User: What surface of the target, a bacterial NlpC/P60 family protein, does this nanobody cover?
Target: MNHIRVRRRQVKNRFHFSFILLLACSACAIMTEPQARNVLRRQIVGLAQNLAGIPYVYGGSDIDGFDCSGLVFYVYDCFGIRLPRSAREQAQIKSAIKLKFAAPGDILVFKLKKIWHSAIYIGKNRFVHAPNAEGWVRFETLNEYWRSHLHTVVAVLPSGR
Starting nanobody: QVQLVESGGGLVQAGGSLRLSCAASRRTSSIAVMAWFRQAPGKEREFVAKILWSTGITTYGDSVKGRFTISRDKGKNTVYLQMDSLKPEDTAVYYCAAFDVSDSSGYGGASEYWGQGTQVTVSS

The predicted pose of the binder on its target:
Amino acid sequence: MNHIRVRRRQVKNRFHFSFILLLACSACAIMTEPQARNVLRRQIVGLAQNLAGIPYVYGGSDIDGFDCSGLVFYVYDCFGIRLPRSAREQAQIKSAIKLKFAAPGDILVFKLKKIWHSAIYIGKNRFVHAPNAEGWVRFETLNEYWRSHLHTVVAVLPSGR
Amino acid sequence: QVQLVESGGGLVQAGGSLRLSCAASRRTSSIAVMAWFRQAPGKEREFVAKILWSTGITTYGDSVKGRFTISRDKGKNTVYLQMDSLKPEDTAVYYCAAFDVSDSSGYGGASEYWGQGTQVTVSS
């Protein structure tokens, strides 16, 4: 059937089968590991993009408002991936990679003087973040300013494109 | 570049209605979200409503829920704000915004575009 479950907080799936084709080949019924990873990355990026315009709220981590790391926390939590709540703790996740290997959905953590700031990379030298108290979730280009403050790139999603 | 042009503002009595329009100058394939914000004199710019361009899913600020409706016409590259049951507190300049996932400037410029705004004045 189409419901092999994981007892999480109601993380629901979608399975995508044609029953007639499945009788002919069991391997055809299962998405390859790279295809499943590409779907997850697309979903993370899509959700992050769809949050544009939601106001910045200090300490916020839901659709009524986000701070920087609350946005990252919320998006990943929607897909069953629990991250540390603060940007500083997100930077300490043991999966740092170099920027040249960043893929859509990966986490960017910046150090702005004494402030830790995190964001979701959406590919093509762009990211989404909740920037500061008078702003809202927006898209940003990873330009010279942002690159000069980049502390780490955190890759908690499987590599695979 | 996307240019946004608002229209439909004006003077209206409390309890009345207005419909704002915002036409985008061209293709919206890289624009993920269109939104309305407003700014009253001496106050911070306030989120009013947004709509996901591809799906039509909407989100509203608490102060306007149930009174305002955002919608879009993809064929005309236009977003609308239907404002009903208007109150004097709704008096503000209303701005249309578009959130672009690509860097259409090519030089690391704006990730968002804003119209010039349209005045809405609600009298008692």
């Amino acid at each position: 059937m189409n419901h092999i479950r994981v007892r999480r907080r109601q993380v629901k799936n979608r399975f995508h089968f044609s029953f007639i084709l499945l009788l002919a080949c069991s391997a055809c019924a299962i998405m390859t590991e790279p295809q499943a990873r590409n779907v997850l990355r697309r979903q993370i990026v899509g959700l992050a993009q769809n949050l544009a315009g939601i106001p910045y709220v200090y300490g916020g981590s839901d659709i009524d408002g986000f701070d920087c790391s609350g946005l990252v926390f919320y998006v990943y939590d929607c897909f069953g991936i629990r991250l540390p709540r603060s940007a500083r703790e997100q930077a300490q996740i043991k999966s740092a990679i170099k920027l040249k290997f960043a893929a859509p959905g990966d986490i960017l953590v910046f150090k702005l003087k004494k402030i830790w700031h995190s964001a979701i990379y959406i590919g093509k030298n762009r990211f989404v973040h909740a920037p500061n108290a008078e702003g809202w979730v927006r898209f940003e280009t990873l330009n010279e300013y942002w690159r000069s403050h980049l502390h780490t790139v955190v890759a908690v999603l499987p590599s695979g494109r | 570049q996307v240019q946004l042009v608002e229209s439909g503002g004006g003077l209206v009595q409390a309890g009345g209605s207005l419909r704002l329009s915002c036409a985008a100058s061209r293709r919206t394939s890289s624009i993920a979200v269109m939104a309305w914000f407003r700014q009253a004199p001496g106050k911070e710019r306030e989120f009013v409503a947004k709509i996901l361009w591809s799906t039509g899913i909407t989100t509203y600020g608490d102060s306007v829920k149930g009174r305002f409706t955002i919608s879009r016409d993809k064929g005309k590259n236009t977003v609308y704000l239907q404002m009903d049951s208007l109150k004097p507190e709704d008096t503000a300049v209303y701005y249309c915004a578009a959130f672009d996932v690509s860097d259409s400037s090519g030089y690391g410029g704006a990730s968002e575009y804003w119209g010039q705004g349209t005045q809405v004045t609600v009298s008692s």

Reply: It covers the target's helix end and loop from Q49 to P55, plus a neighboring patch with R126, W136, R138 and F139. Numbering is sequential along each chain, with no antibody scheme. All structures and binding outcomes here are computer predictions, not measurements.

User: The binder's D100, in CDR3, hydrogen-bonds through its backbone to the target's R126. Should I expect D100N to boost binding?

Reply: No, expect a decline. The candidate has no reliable pose. Asparagine keeps the backbone and roughly the shape, so the lost negative charge may matter near this arginine.

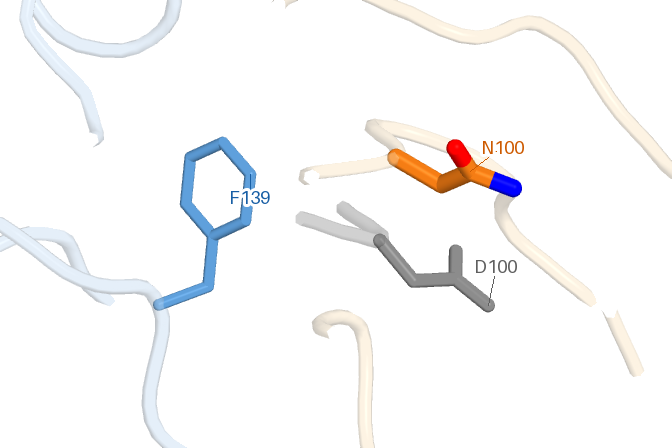
D100N near the target's F139, with the old side chain gray, the new one orange and target residues blue. The close-ups each come from a single predicted structure, whose polar contacts are dashed; the text follows the consensus of the predictions, so the two can differ.

User: Are F99W, D100S, G108V and S111L tolerated together? In CDR3, F99 rests on the target's A52, G53, W136 and F139, D100 bonds to R126, G108 grazes T141 and N143, and S111 touches F139.

Reply: No, predicted affinity falls, and the placement is uncertain. Larger side chains may crowd the interface, and D100 again loses its charge, but the effects can't be separated.

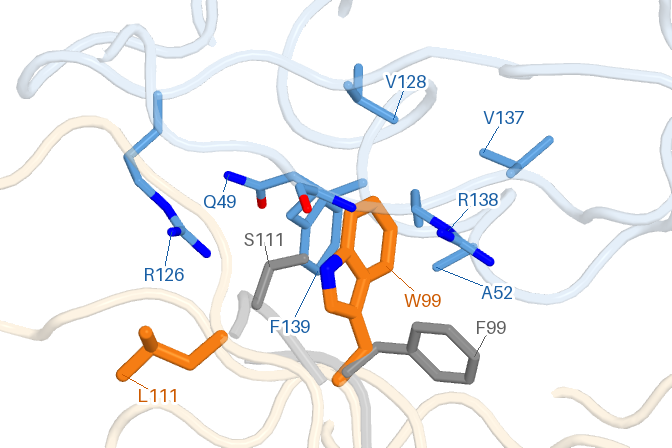
F99W and S111L with the target's A52, R126, R138 and F139.

User: Which way does F99K alone shift affinity, replacing that ring between the target's loop and aromatics?

Reply: Downward, in the model, with no dependable pose. A charged, flexible lysine probably can't replace a flat nonpolar ring against W136 and F139.

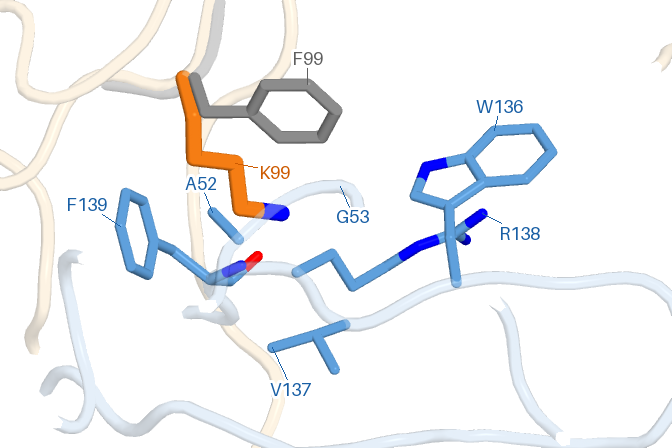
F99K with the target's A52, G53, W136 and F139.

User: Should A32I, L52N, T55G and S102P boost binding? CDR1's A32 brushes the target's Q49 and F139, CDR2's L52 lies against N50, T55 has no lasting contact, and S102's backbone bonds to R126.

Reply: Yes, a boost is likely, and this becomes the reference. In a shifted pose, I32 packs against Q49 and N50, while N52 hydrogen-bonds to N50 and its backbone. G55 and P102 have no steady partners. The binder's D103 gains a salt bridge to K124 and Y107 reaches R42, though S111 leaves F139 and E112 loses its bond to W136. A better fit around N50 is plausible, but no substitution earns the credit alone.

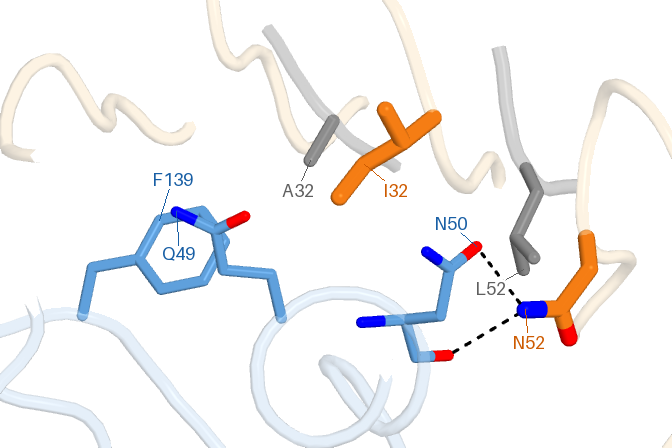
A32I and L52N with the target's Q49, N50 and F139.

User: Are I32M, N52R, V101I and Y107N tolerated? I32 and N52 hold that helix end, V101 touches the target's Q49 and F139, and Y107 its R42, V45 and P104.

Reply: No, predicted affinity drops sharply, leaving no trustworthy pose. Three side chains grow and one loses its ring, so both crowding and lost packing are possible.

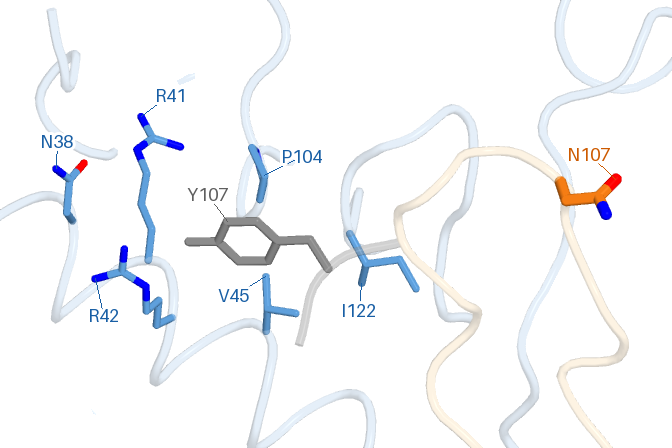
Y107N with the target's R42, V45 and P104.

User: Which direction for N52D, T59P, D100E and G106D? N52 bonds to the target's N50, T59 skims I54 and I63, D100 now grazes F139, and G106's backbone bonds to Q49.

Reply: Neither; affinity is likely about unchanged, and the reference stays. D52 only brushes N50, P59 packs against I54, and E100 still grazes F139. D106 takes over the K124 salt bridge from D103. Gains and losses may cancel.

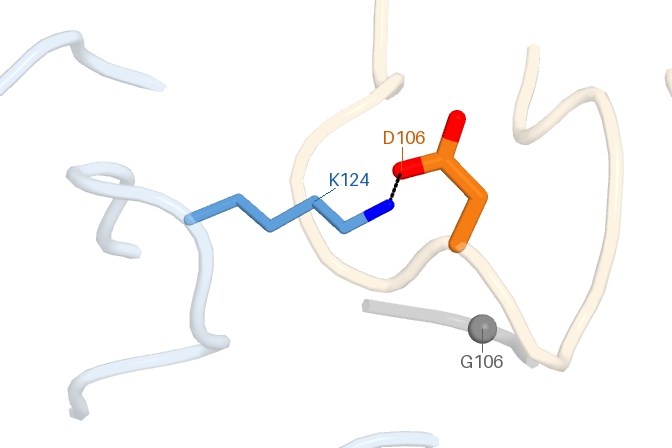
G106D with the target's K124.

User: Should I expect a boost from K50T, F99Y, G106I and Y107W? CDR2's K50 bonds to the target's N50 backbone and lies along A52, G53 and I54; the other three sit as before.

Reply: No, expect a steep decline, with no settled pose. Threonine probably can't match lysine's reach, though the added bulk in CDR3 could equally be responsible.

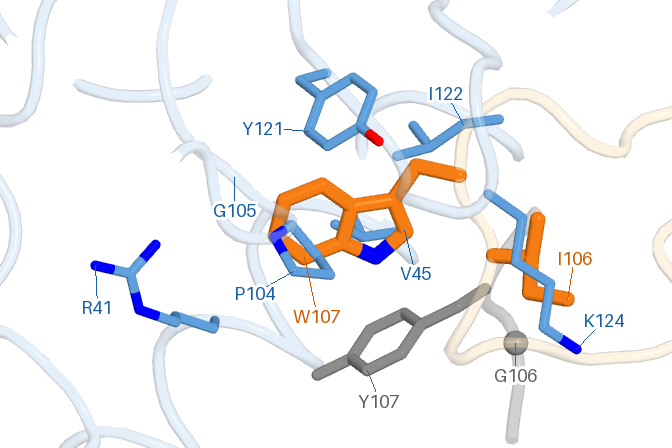
Y107W and G106I with the target's V45, P104, I122 and K124.

User: The binder's D103 pairs with the target's K124. Is D103F tolerated?

Reply: No, the model predicts lost affinity. F103 finds no stable partner, and a new bond from Y107 to the target's R42 backbone doesn't compensate. Trading a salt bridge for an unpartnered nonpolar ring is the likely cost.

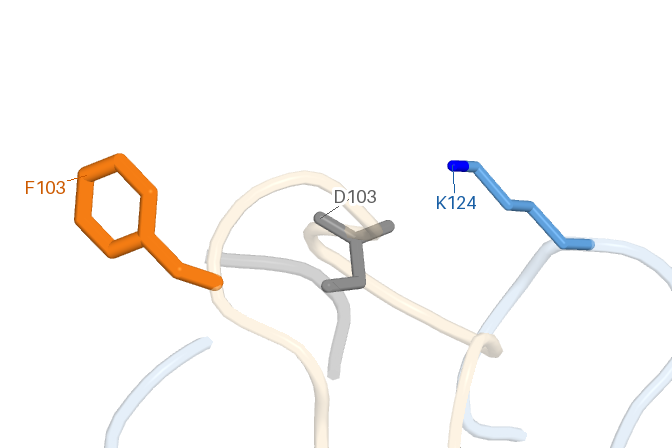
D103F with the target's K124.

User: Which way do S29D and A110L move affinity? CDR1's S29 has no steady contact, while CDR3's A110 touches the target's F139 and bonds to R126 through its backbone.

Reply: Upward, by prediction, making this the reference. Neither new residue holds a contact, but the pose shifts. The binder's V33 gains packing on A52, and N52 on N50. However, N52 loses its bond to the N50 backbone, F99 leaves F139, the D103 salt bridge goes, and the binder's D62 nears the like-charged D64. These contacts don't readily explain the gain.

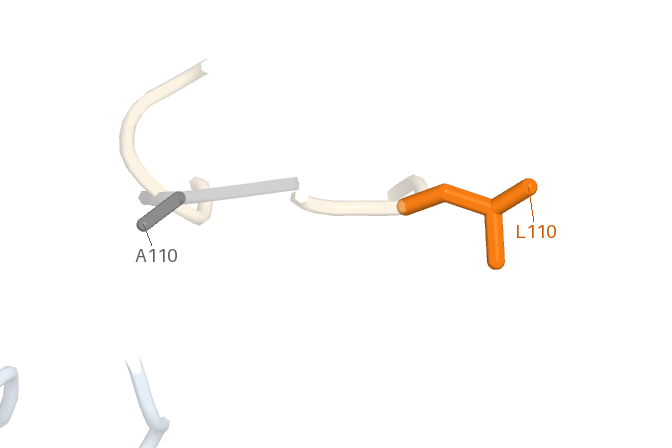
A110L, with no target residue close enough to be drawn.

User: The binder's V101 now packs against the target's R126 and F139. Should V101I boost binding?

Reply: No, expect a large decline. I101 touches Q49 and F139, the pose moves, and neighboring P102 loses its backbone bond to R126. One extra carbon seems enough to displace the loop from a snug site.

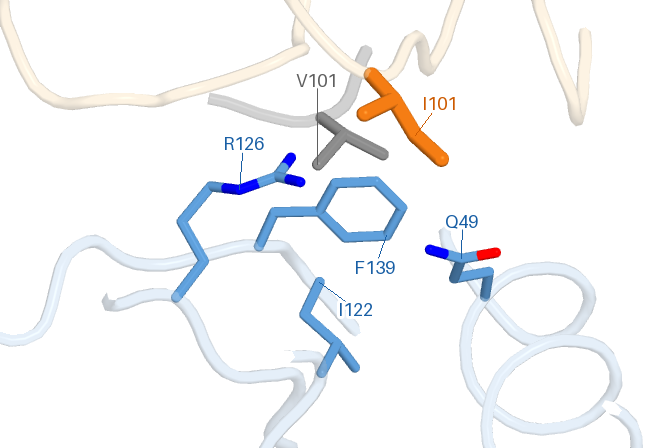
V101I with the target's Q49, I122, R126 and F139.

User: In the reference, P102 makes that bond and rests on R126 and F139. Is P102R tolerated?

Reply: No, computed affinity falls heavily, and no convincing pose remains. Arginine may repel the target's R126, and losing proline may loosen the loop.

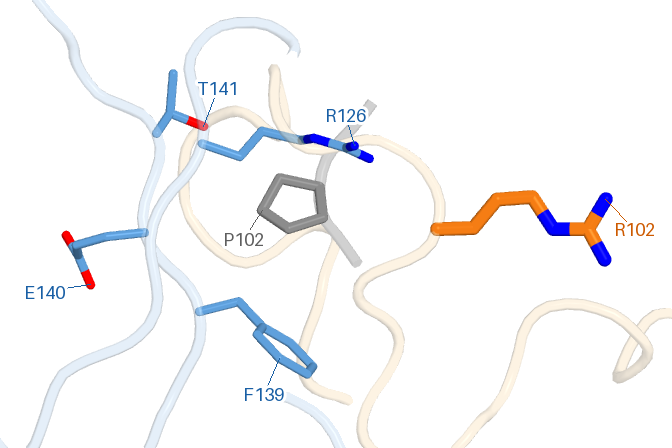
P102R with the target's R126, F139, E140 and T141.

User: Which direction for N52Q, T58F, P102Y and G106H? N52 bonds to the target's N50, T58 has no lasting contact, P102 sits on R126 and F139, and G106 skims N125 and T141.

Reply: Likely far downward, with the placement unresolved. All four add bulk. Losing proline again is a suspect, though this candidate doesn't isolate it.

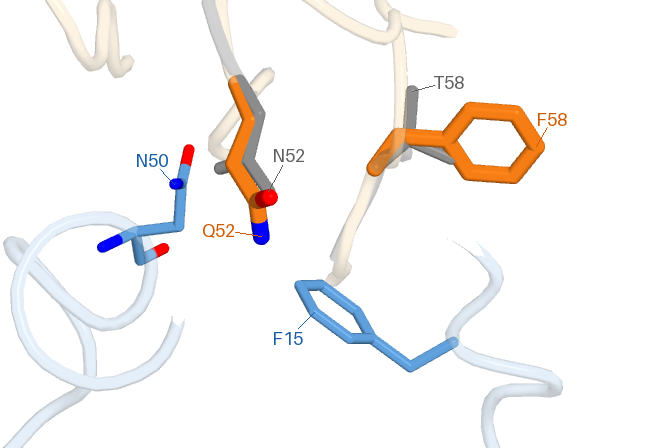
N52Q and T58F with the target's F15 and N50.

User: Should V33G and E112D boost binding? CDR1's V33 packs against the target's N50 and A52; CDR3's E112 touches and hydrogen-bonds to W136 and forms a salt bridge with R138.

Reply: No, expect a severe decline, without a reliable pose. Glycine removes a packing side chain, and aspartate keeps the charge but may fall short of its partners. Either could be responsible.

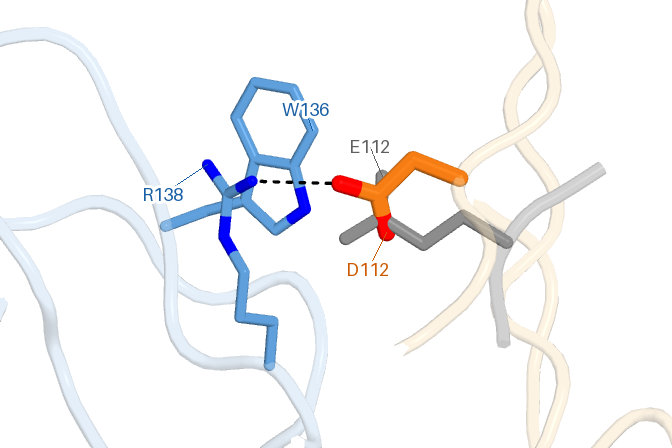
E112D with the target's W136 and R138.

User: The binder's Y107 no longer has a steady target contact. Is Y107E tolerated?

Reply: Yes, and predicted affinity even improves, so this is the new reference. E107 has no steady contact either, and P102 stops packing against R126, so contacts don't explain it. A negative charge might suit the target's basic residues at a distance.

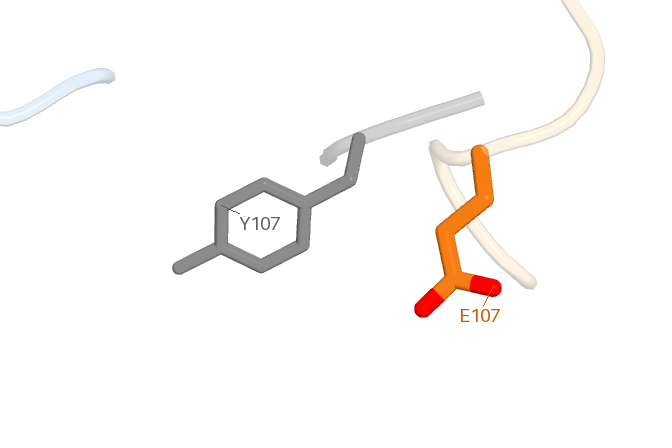
Y107E, with no target residue near enough to be drawn.

User: Which way do N52T and F99Y shift affinity? N52 rests against the target's N50, and F99 against A52, G53 and W136.

Reply: Strongly downward, in the prediction, with no clear pose. Tyrosine's hydroxyl may not fit this nonpolar site, or branched threonine may sit poorly against N50.

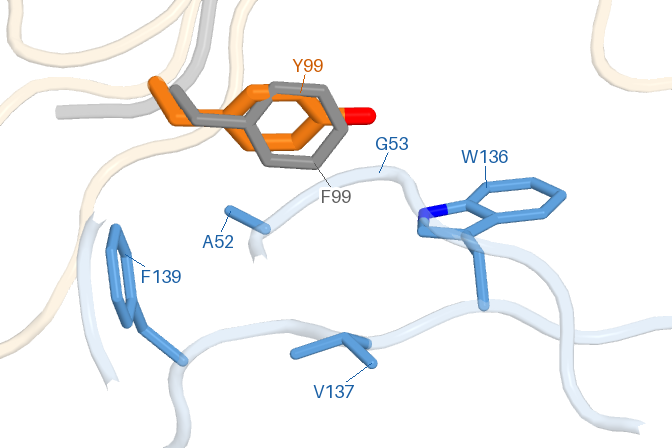
F99Y with the target's A52, G53, W136 and F139.

User: Should E107T and S111E boost binding? E107 has no lasting partner, while S111 touches the target's F139 and bonds to its backbone.

Reply: No, expect a big decline, with no credible pose. Glutamate may be too long and charged for serine's place against F139, and the candidate also undoes the favorable substitution to E107.

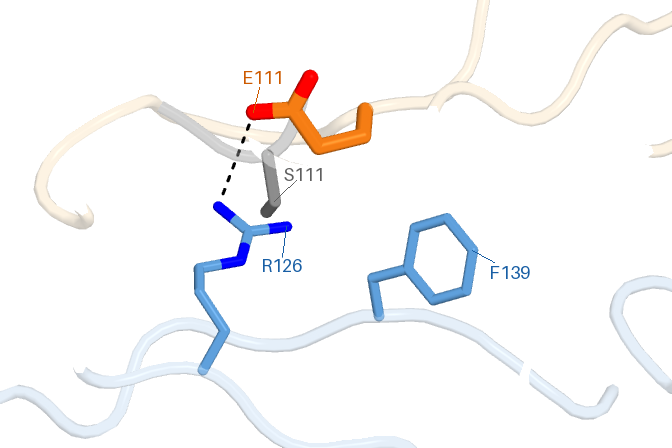
S111E with the target's R126 and F139.

User: Which design comes out best, and what does this target want?

Reply: The best carries S29D, A32I, L52N, T55G, S102P, Y107E and A110L. Its predicted binding is far better than the start's, with moderate confidence in the interface.
Final nanobody: QVQLVESGGGLVQAGGSLRLSCAASRRTDSIIVMAWFRQAPGKEREFVAKINWSGGITTYGDSVKGRFTISRDKGKNTVYLQMDSLKPEDTAVYYCAAFDVPDSSGEGGLSEYWGQGTQVTVSS

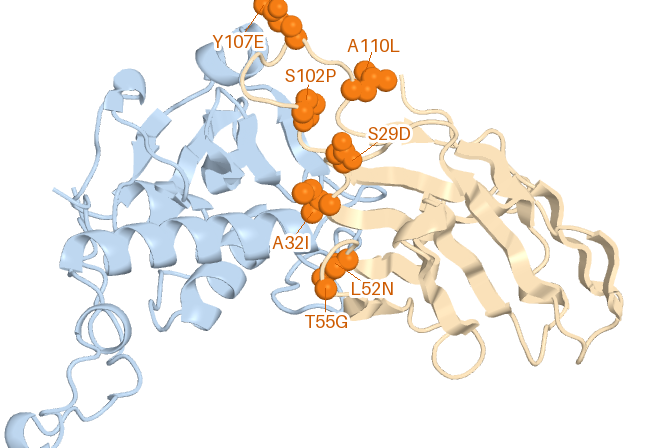
The whole final complex, target pale blue and binder pale orange, with side chains that differ from the start as orange spheres.

The predictions favor covering the target's Q49 to P55 with nonpolar I32, V33 and F47, a compact N52, and a long K50 that reaches the N50 backbone. The target's W136 takes aromatic packing from F99 and the framework's F37 and W114, while E112 bonds to it and pairs with R138. Against F139, the models favor small side chains, V101 and S111.

Single substitutions give the firmest guidance: keep valine at 101, proline rather than arginine at 102, and glutamate rather than tyrosine at 107. In earlier references, they also argue against lysine at 99 and against removing the acids at 100 or 103. Evidence from combined substitutions is weaker, but it suggests avoiding extra bulk at 99 and 111 and shorter side chains at 33, 50 and 112.